The starting design was a 74-residue minibinder that laid its fourth strand alongside a strand of the target, a DUF1874 domain-containing protein from an unclassified member of the Acidobacteriota. The structures and binding effects described here were all computed, not measured.

Target sequence: MVATKLTLLNTSILTSFGTYTYEPLSLEEARALVGEFQREGKSIQSAIGHQTTADLLSALLGIAVAVNRTEYQQTVDDAALIFKLKGRPPEGKVLSREELEEMGYEFGLLTRKS

Starting binder: GLRLVAQRREGDIYDLVFRDGRGNYYYLHIDRDRRTGRLTITLSEISRREAEELIRRLDPVDEEDAEDIFLRLV

Folding the sequences together gives this model.
């Protein structure tokens, strides 16, 4: 079944018993995924809890990413696009694109099969 | 939280058993595709009997938090 909702997360979490796949994604693949959901009119929602992370994701993905502190539970209809920084940014600082690339980051897609 | 109580890695296959503060047991199985890095992940609640069987086959571990293990693997 193809997911009908894409949820943005900044942590890897299994919220339910079940079977999942996790696929590492490049930035270009993450952008393409977002574009696919937009083109198909599918929901994209944020579960990002901090404004600095939301701002980074907005810049990287080219969409408006809001802060939304919510209890996330993944269903089979929901794919999680996970963003992780490889380092710890200075408190309150918005990284430049150059600083972000130097620190390193990862995207991955967590899909719930059952 | 969850506490890791046993684990074993055999190549790209990871088996982990966790216990919560209420005595419930959980099993995490991860199979990593070497070519793509794709993970297939199963998380399930298991009975105490199933946990005891797994623990006998796996290596005991005492002090790691489940969140730290999961963050490293996924």
């Amino acid at each position: 079944m193809v997911a009908t909702k894409l949820t943005l997360l900044n942590t890897s979490i299994l919220t339910s018993f079940g079977t999942y796949t996790y696929e590492p994604l490049s930035l270009e693949e993450a952008r393409a995924l977002v574009g696919e959901f937009q083109r198909e009119g599918k929901s994209i929602q944020s579960a990002i809890g901090h404004q600095t992370t939301a701002d980074l994701l907005s810049a990287l993905l080219g969409i408006a990413v809001a802060v939304n502190r919510t209890e996330y539970q993944q269903t089979v209809d929901d794919a999680a696009l996970i963003f992780k920084l490889k380092g710890r940014p200075p408190e309150g600082k918005v990284l430049s694109r150059e600083e972000l690339e130097e620190m390193g980051y990862e995207f991955g897609l967590l899909t719930r099969k059952s | 939280g969850l506490r890791l109580v046993a684990q074993r890695r055999e190549g790209d296959i990871y088996d982990l058993v966790f216990r919560d503060g209420r005595g419930n047991y959980y099993y995490l199985h991860i199979d990593r595709d070497r070519r793509t890095g794709r993970l297939t992940i199963t998380l399930s609640e298991i009975s105490r009997r199933e946990a005891e069987e797994l623990i006998r086959r796996l290596d005991p571990v005492d002090e790691e938090d489940a969140e730290d293990i999961f963050l490293r693997l996924v």

Binder L39, I41 and L43 formed backbone hydrogen bonds with target Y22, Y20 and G18, respectively. At one end of this pairing, binder R38 made a salt bridge with target E23. At the other, binder Y26, L43 and E45 gathered around target F17. Binder F70, on the second helix, covered the target's S12–L14 loop, while terminal V74 met target S12 and Y22.

## Candidate 1: R38N and L39W

With R38N and L39W, predicted binding was reduced. On the pairing strand, asparagine still touched target E23 but gave up the salt bridge and the contact with target T21. Tryptophan kept leucine's contacts with target Y22, while binder I41 stopped packing against target Y20. Either replacement could be responsible.

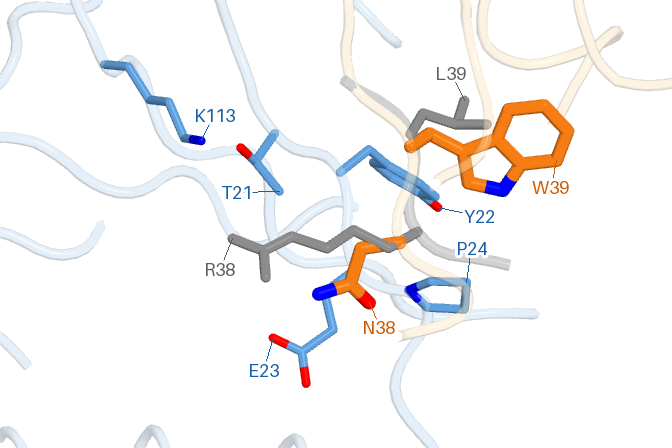
R38N and L39W near target T21–P24 and K113, with old side chains in gray, new ones in orange and target residues in blue. Throughout, dashed lines are the polar contacts of just the one model drawn; only those that persist from model to model count as bonds in the text.

## Candidate 2: F70L

F70L was expected to hurt binding. Phenylalanine had reached from the helix to target S12, I13 and L14, whereas leucine made no lasting contact. The smaller side chain probably could not span the gap.

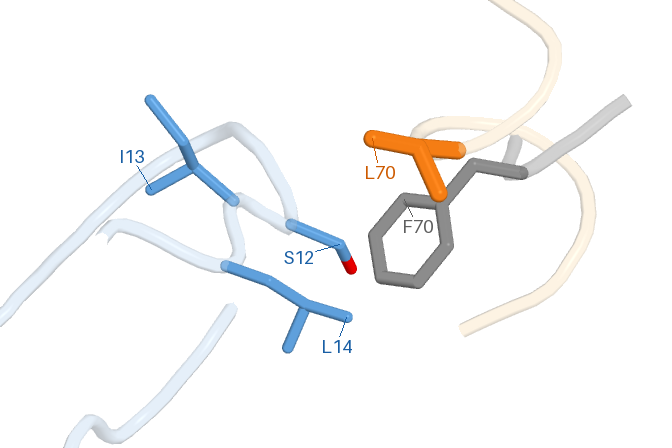
F70L beside target S12, I13 and L14.

## Candidate 3: L43M

The L43M variant was predicted to bind more weakly. Methionine preserved both the packing against target L14 and F17 and the backbone bond to target G18, so the contacts leave the loss unexplained.

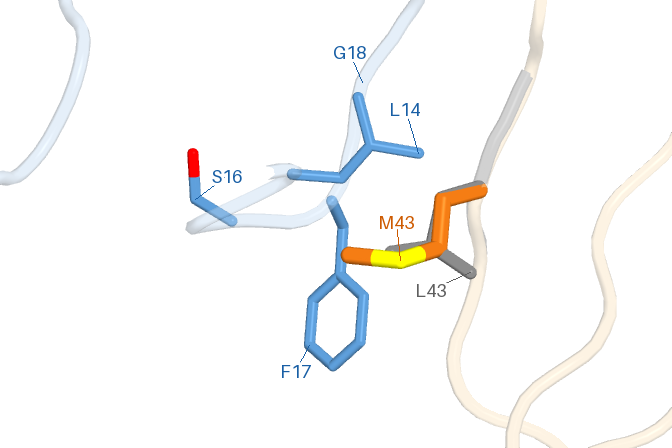
L43M with target L14, F17 and G18.

## Candidate 4: L43V

L43V was predicted to be damaging. Valine retained leucine's partners and added target Y20, but binder I41 lost its own packing on that tyrosine. A shorter, branched side chain may have filled this hydrophobic patch less well.

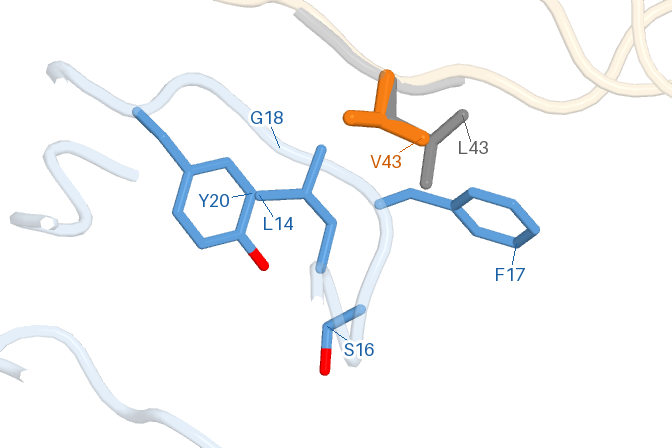
L43V among target L14, F17, G18 and Y20.

## Candidate 5: R38W and I41F

Combining R38W with I41F reduced predicted binding. Tryptophan touched target E23 but could not supply the salt bridge. Mid-strand, phenylalanine kept target Y20 and also reached target L110. Binder T40 and E67 picked up contacts too, while binder L39 lost its packing on target Y22. The added contacts did not amount to a net gain.

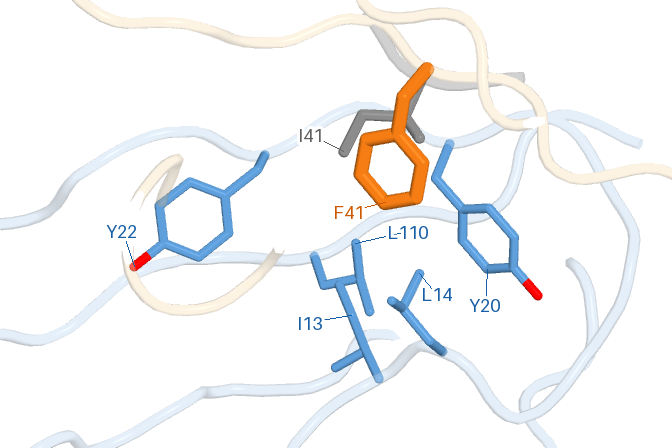
I41F near target Y20, Y22 and L110.

## Candidate 6: G37P and R38I

G37P and R38I together were predicted to be tolerated, and the running best stayed as it was. Proline rested against target P24, which glycine had only grazed. Isoleucine kept contact with target T21 and E23 without a salt bridge, and binder I41 no longer packed against target Y20. The proline may have offset these losses, but it was not tested alone.

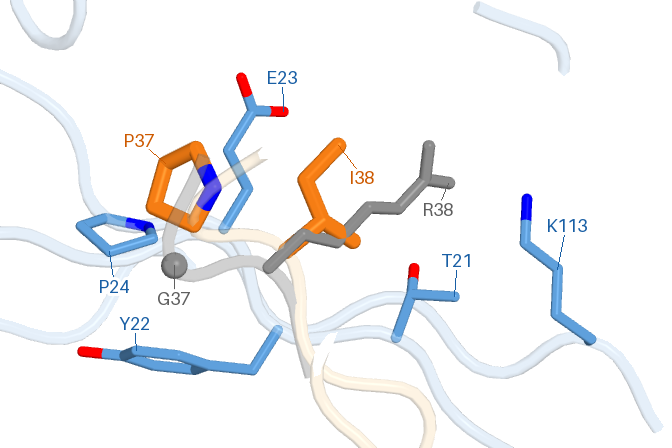
R38I and G37P along target T21–P24.

## Candidate 7: L28G and S44L

Predicted binding was sharply reduced by L28G with S44L. Binder L28, on the third strand, had only brushed target L14, and position 44 stayed marginal to target F17. Binder F70 and L71 even gained contacts, so the interface offers little explanation. Glycine may have undermined the binder's own sheet.

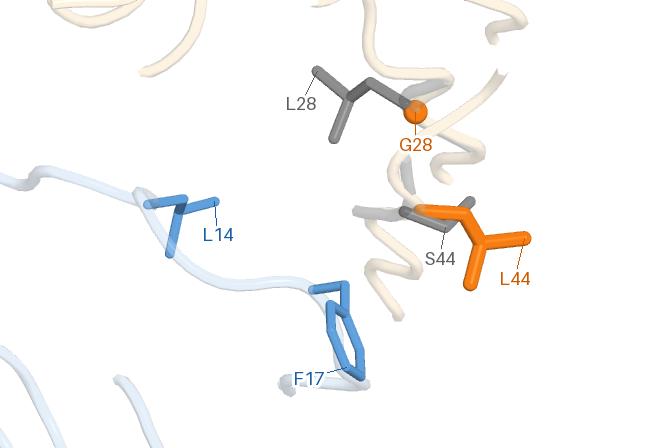
S44L and L28G with target L14 and F17.

## Candidate 8: R38Y

R38Y alone was predicted to be severely damaging. Tyrosine hydrogen-bonded to target E23, but the salt bridge and the packing against target T21 disappeared. A neutral ring seems a poor substitute for a flexible, charged side chain here, although the isoleucine pair showed that charge was not indispensable.

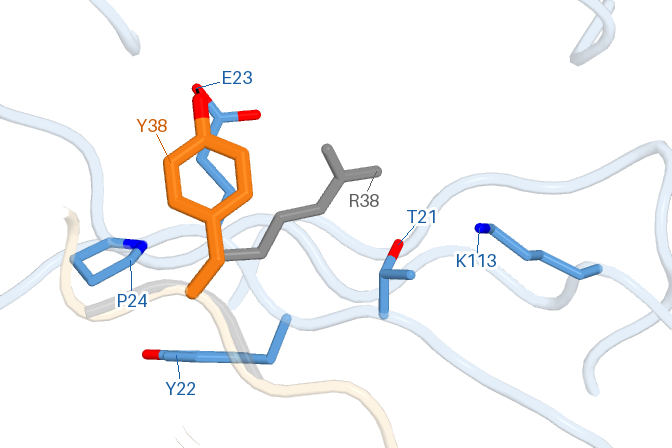
R38Y facing target T21, E23 and K113.

## Candidate 9: L43N and E45V

The design carrying L43N and E45V was predicted to bind far more weakly. Both strand positions still met target F17, and asparagine retained target L14 and G18. Placing a polar amide against hydrophobic side chains is a plausible cost, though valine's share is unknown.

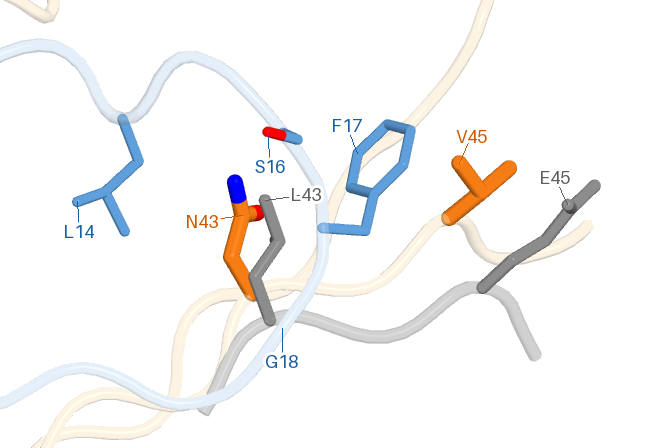
L43N and E45V around target L14, F17 and G18.

## Candidate 10: T36I and I41F

T36I plus I41F was expected to hurt. Loop position 36 lost its faint touch on target P24. Phenylalanine added target L14 and L110 to its contact with Y20, and binder T40 met target T21. Both pairs containing I41F fared worse, which hints that the ring fitted poorly without proving it.

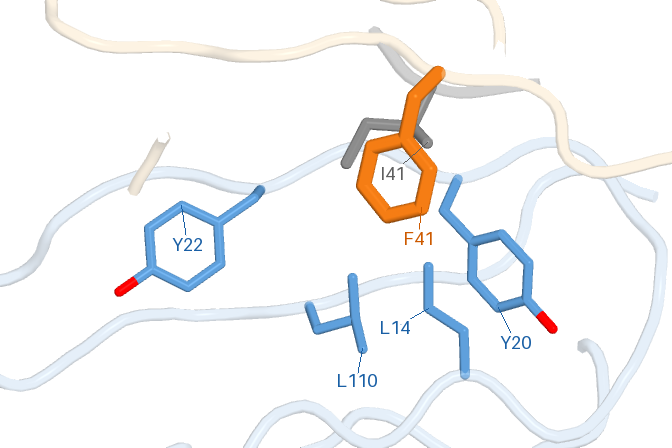
I41F among target L14, Y20 and L110.

## Candidate 11: L28N and F70Y

For L28N with F70Y, predicted binding was reduced. Asparagine lost the light contact with target L14, and tyrosine covered only L14, abandoning target S12 and I13. Added polarity at either hydrophobic position might account for this.

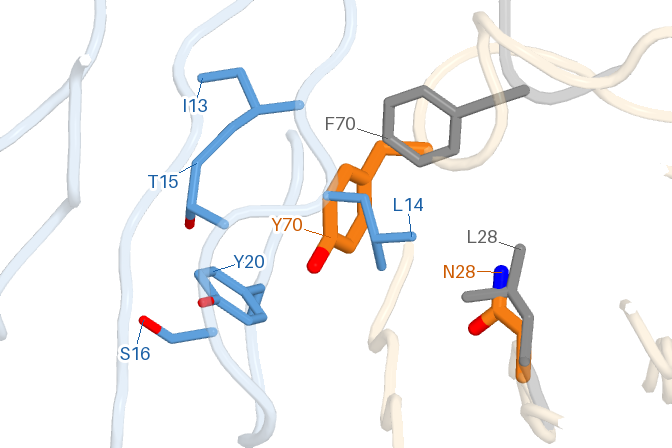
F70Y and L28N near target I13, L14 and Y20, with the old binder superimposed on the new pose.

## Candidate 12: R38L and S44G

R38L and S44G gave a design predicted to bind more weakly. Leucine lay against target T21 and E23 with no charge to pair, while glycine, like serine, hardly reached target F17. The missing salt bridge or a more flexible strand could each have contributed.

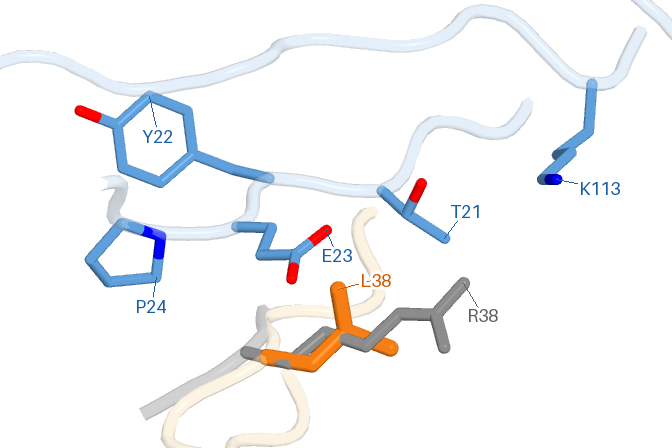
R38L beside target T21, E23 and K113.

## Candidate 13: L43G and S44Y

L43G with S44Y was expected to hurt badly. Glycine kept the backbone bond to target G18 but had no side chain to cover target L14 and F17. Tyrosine remained peripheral, and binder L71 gained contact with target K84. The uncovered patch is the likeliest cause.

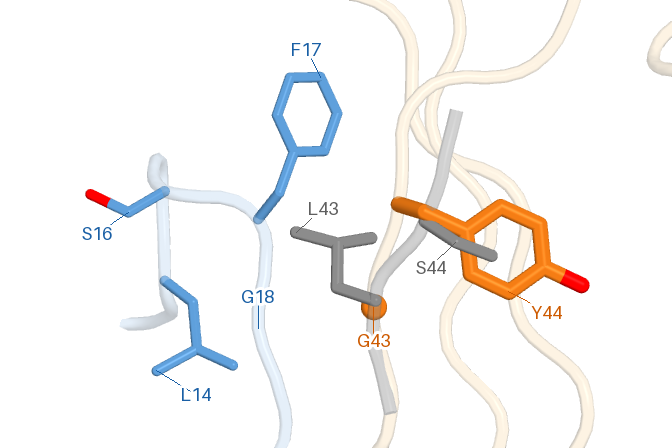
L43G and S44Y near target L14, F17 and G18.

## Candidate 14: L43F and L71N

L43F and L71N improved predicted binding, and both entered the running best. Phenylalanine kept leucine's contacts, now placing a ring against target L14 and F17. On the helix, L71 had only skimmed the target. Asparagine hydrogen-bonded to target T11 and the S12 backbone, and bonded through its own backbone to target K84. Binder T42 also met target T19. Better packing and new polar bonds may both have helped, but their effects were not separated.

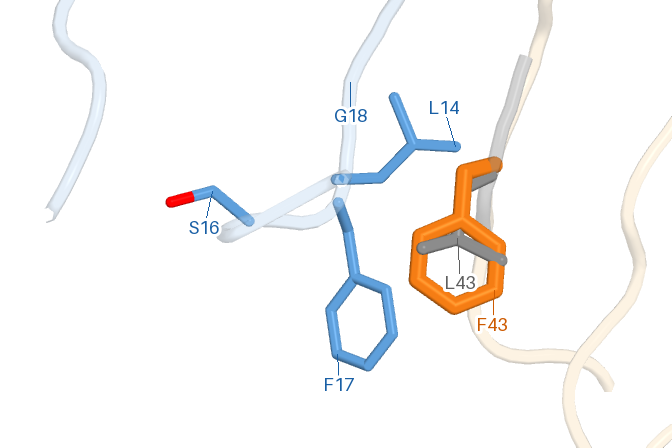
L43F against target L14, F17 and G18.

## Candidate 15: F70K

F70K was predicted to be damaging. In the running best, F70 packed only against target L14, and lysine lost that contact. Binder N71's bonds to target T11 and S12 also vanished, as did binder V74's backbone bond to target K84. The ring probably helped position the whole end of the helix.

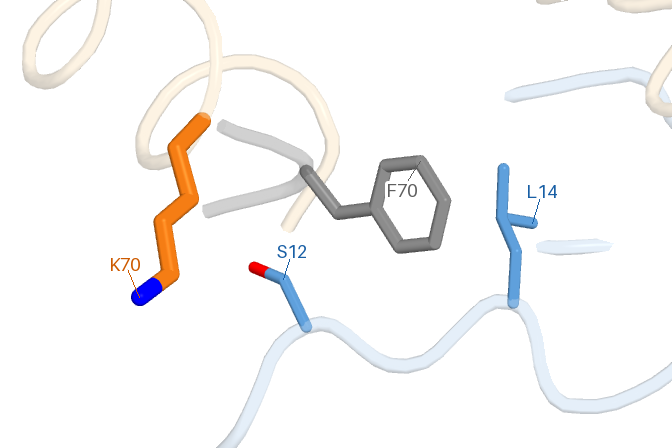
F70K near target S12 and L14.

## Candidate 16: L39K

L39K was predicted to be advantageous and was carried forward. Lysine kept both the backbone bond and the packing with target Y22, while binder V74 shifted its packing from Y22 to target L14. Lysine's hydrocarbon stem can lie along an aromatic ring, but no new salt bridge appeared, and the contacts do not clearly explain the gain.

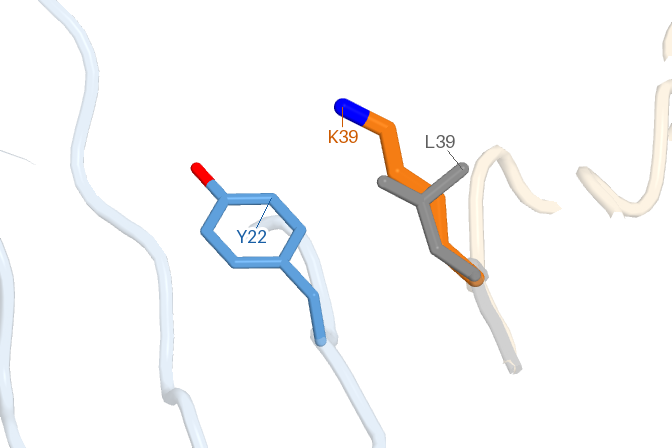
L39K alongside target Y22.

## Candidate 17: L2R and V74I

With L2R and V74I, the binder was predicted to bind more tightly, and this became the running best. Near the N-terminus, arginine just reached target L14 and F17, where leucine had made no stable contact. At the C-terminus, isoleucine added target Y22 to S12 and L14, though the backbone bond to target K84 was lost. Its extra carbon may have filled the space better, but the credit belongs to the pair.

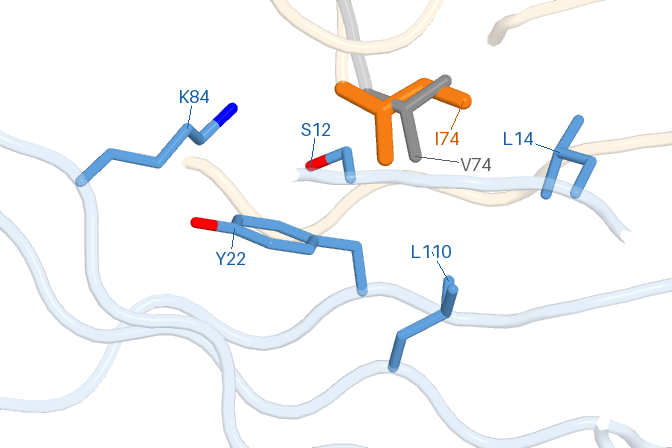
V74I among target S12, L14, Y22 and K84.

## Candidate 18: T40E

T40E left predicted binding essentially unchanged and was not kept. On the pairing strand, threonine had scarcely touched target Y20, whereas glutamate formed a salt bridge with target K113. The cost of drawing the charges away from water may have cancelled their attraction.

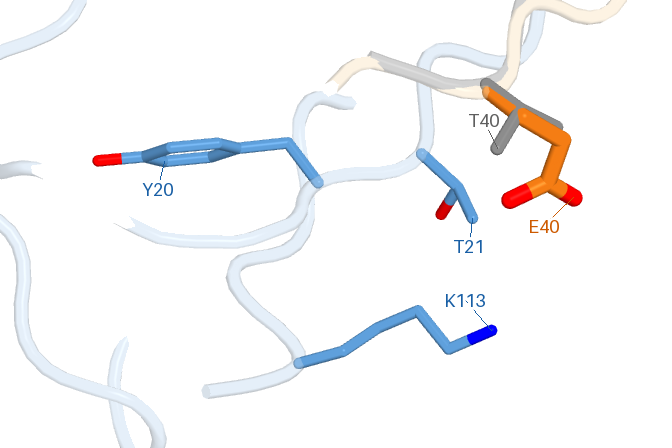
T40E with target Y20, T21 and K113.

## What the target wants

The overall best was candidate 17, carrying L2R, L39K, L43F, L71N and V74I. Its predicted binding was greatly improved over the start, and its interface was modelled with confidence.

Final binder: GRRLVAQRREGDIYDLVFRDGRGNYYYLHIDRDRRTGRKTITFSEISRREAEELIRRLDPVDEEDAEDIFNRLI

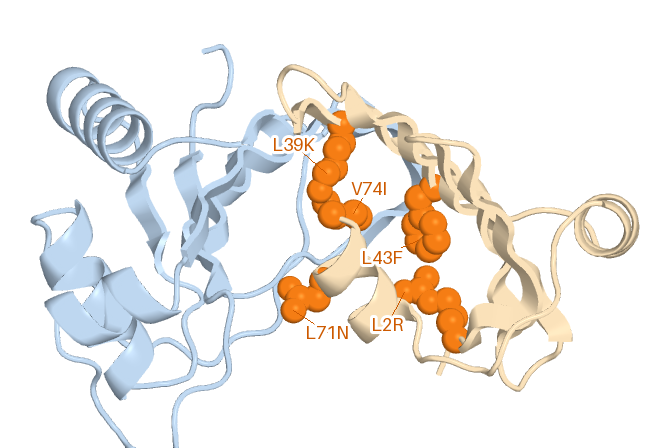
The final complex, with the target in pale blue, the binder in pale orange and the replaced side chains as orange spheres.

The predictions favored a binder strand paired through positions 39, 41 and 43 with target Y22, Y20 and G18. Along it, they supported arginine at 38 opposite target E23, lysine at 39 against target Y22, and retaining isoleucine at 41. Position 43 appeared to need a substantial hydrophobic side chain over target L14 and F17, flanked by binder Y26 and E45. The best design used phenylalanine there.

At the target's T11–L14 loop, the favored combination was phenylalanine at binder position 70, a hydrogen-bonding asparagine at 71 and hydrophobic isoleucine at 74. The gains involving F43, N71 and I74 all came from paired replacements.

The predictions argued against replacing F70 with leucine or lysine, putting methionine or valine at 43, or using tyrosine at 38. Pairs that placed glycine or asparagine at binder position 28 or 43, or phenylalanine at 41, also lost ground. Extra contacts, even a new salt bridge, did not by themselves ensure tighter predicted binding.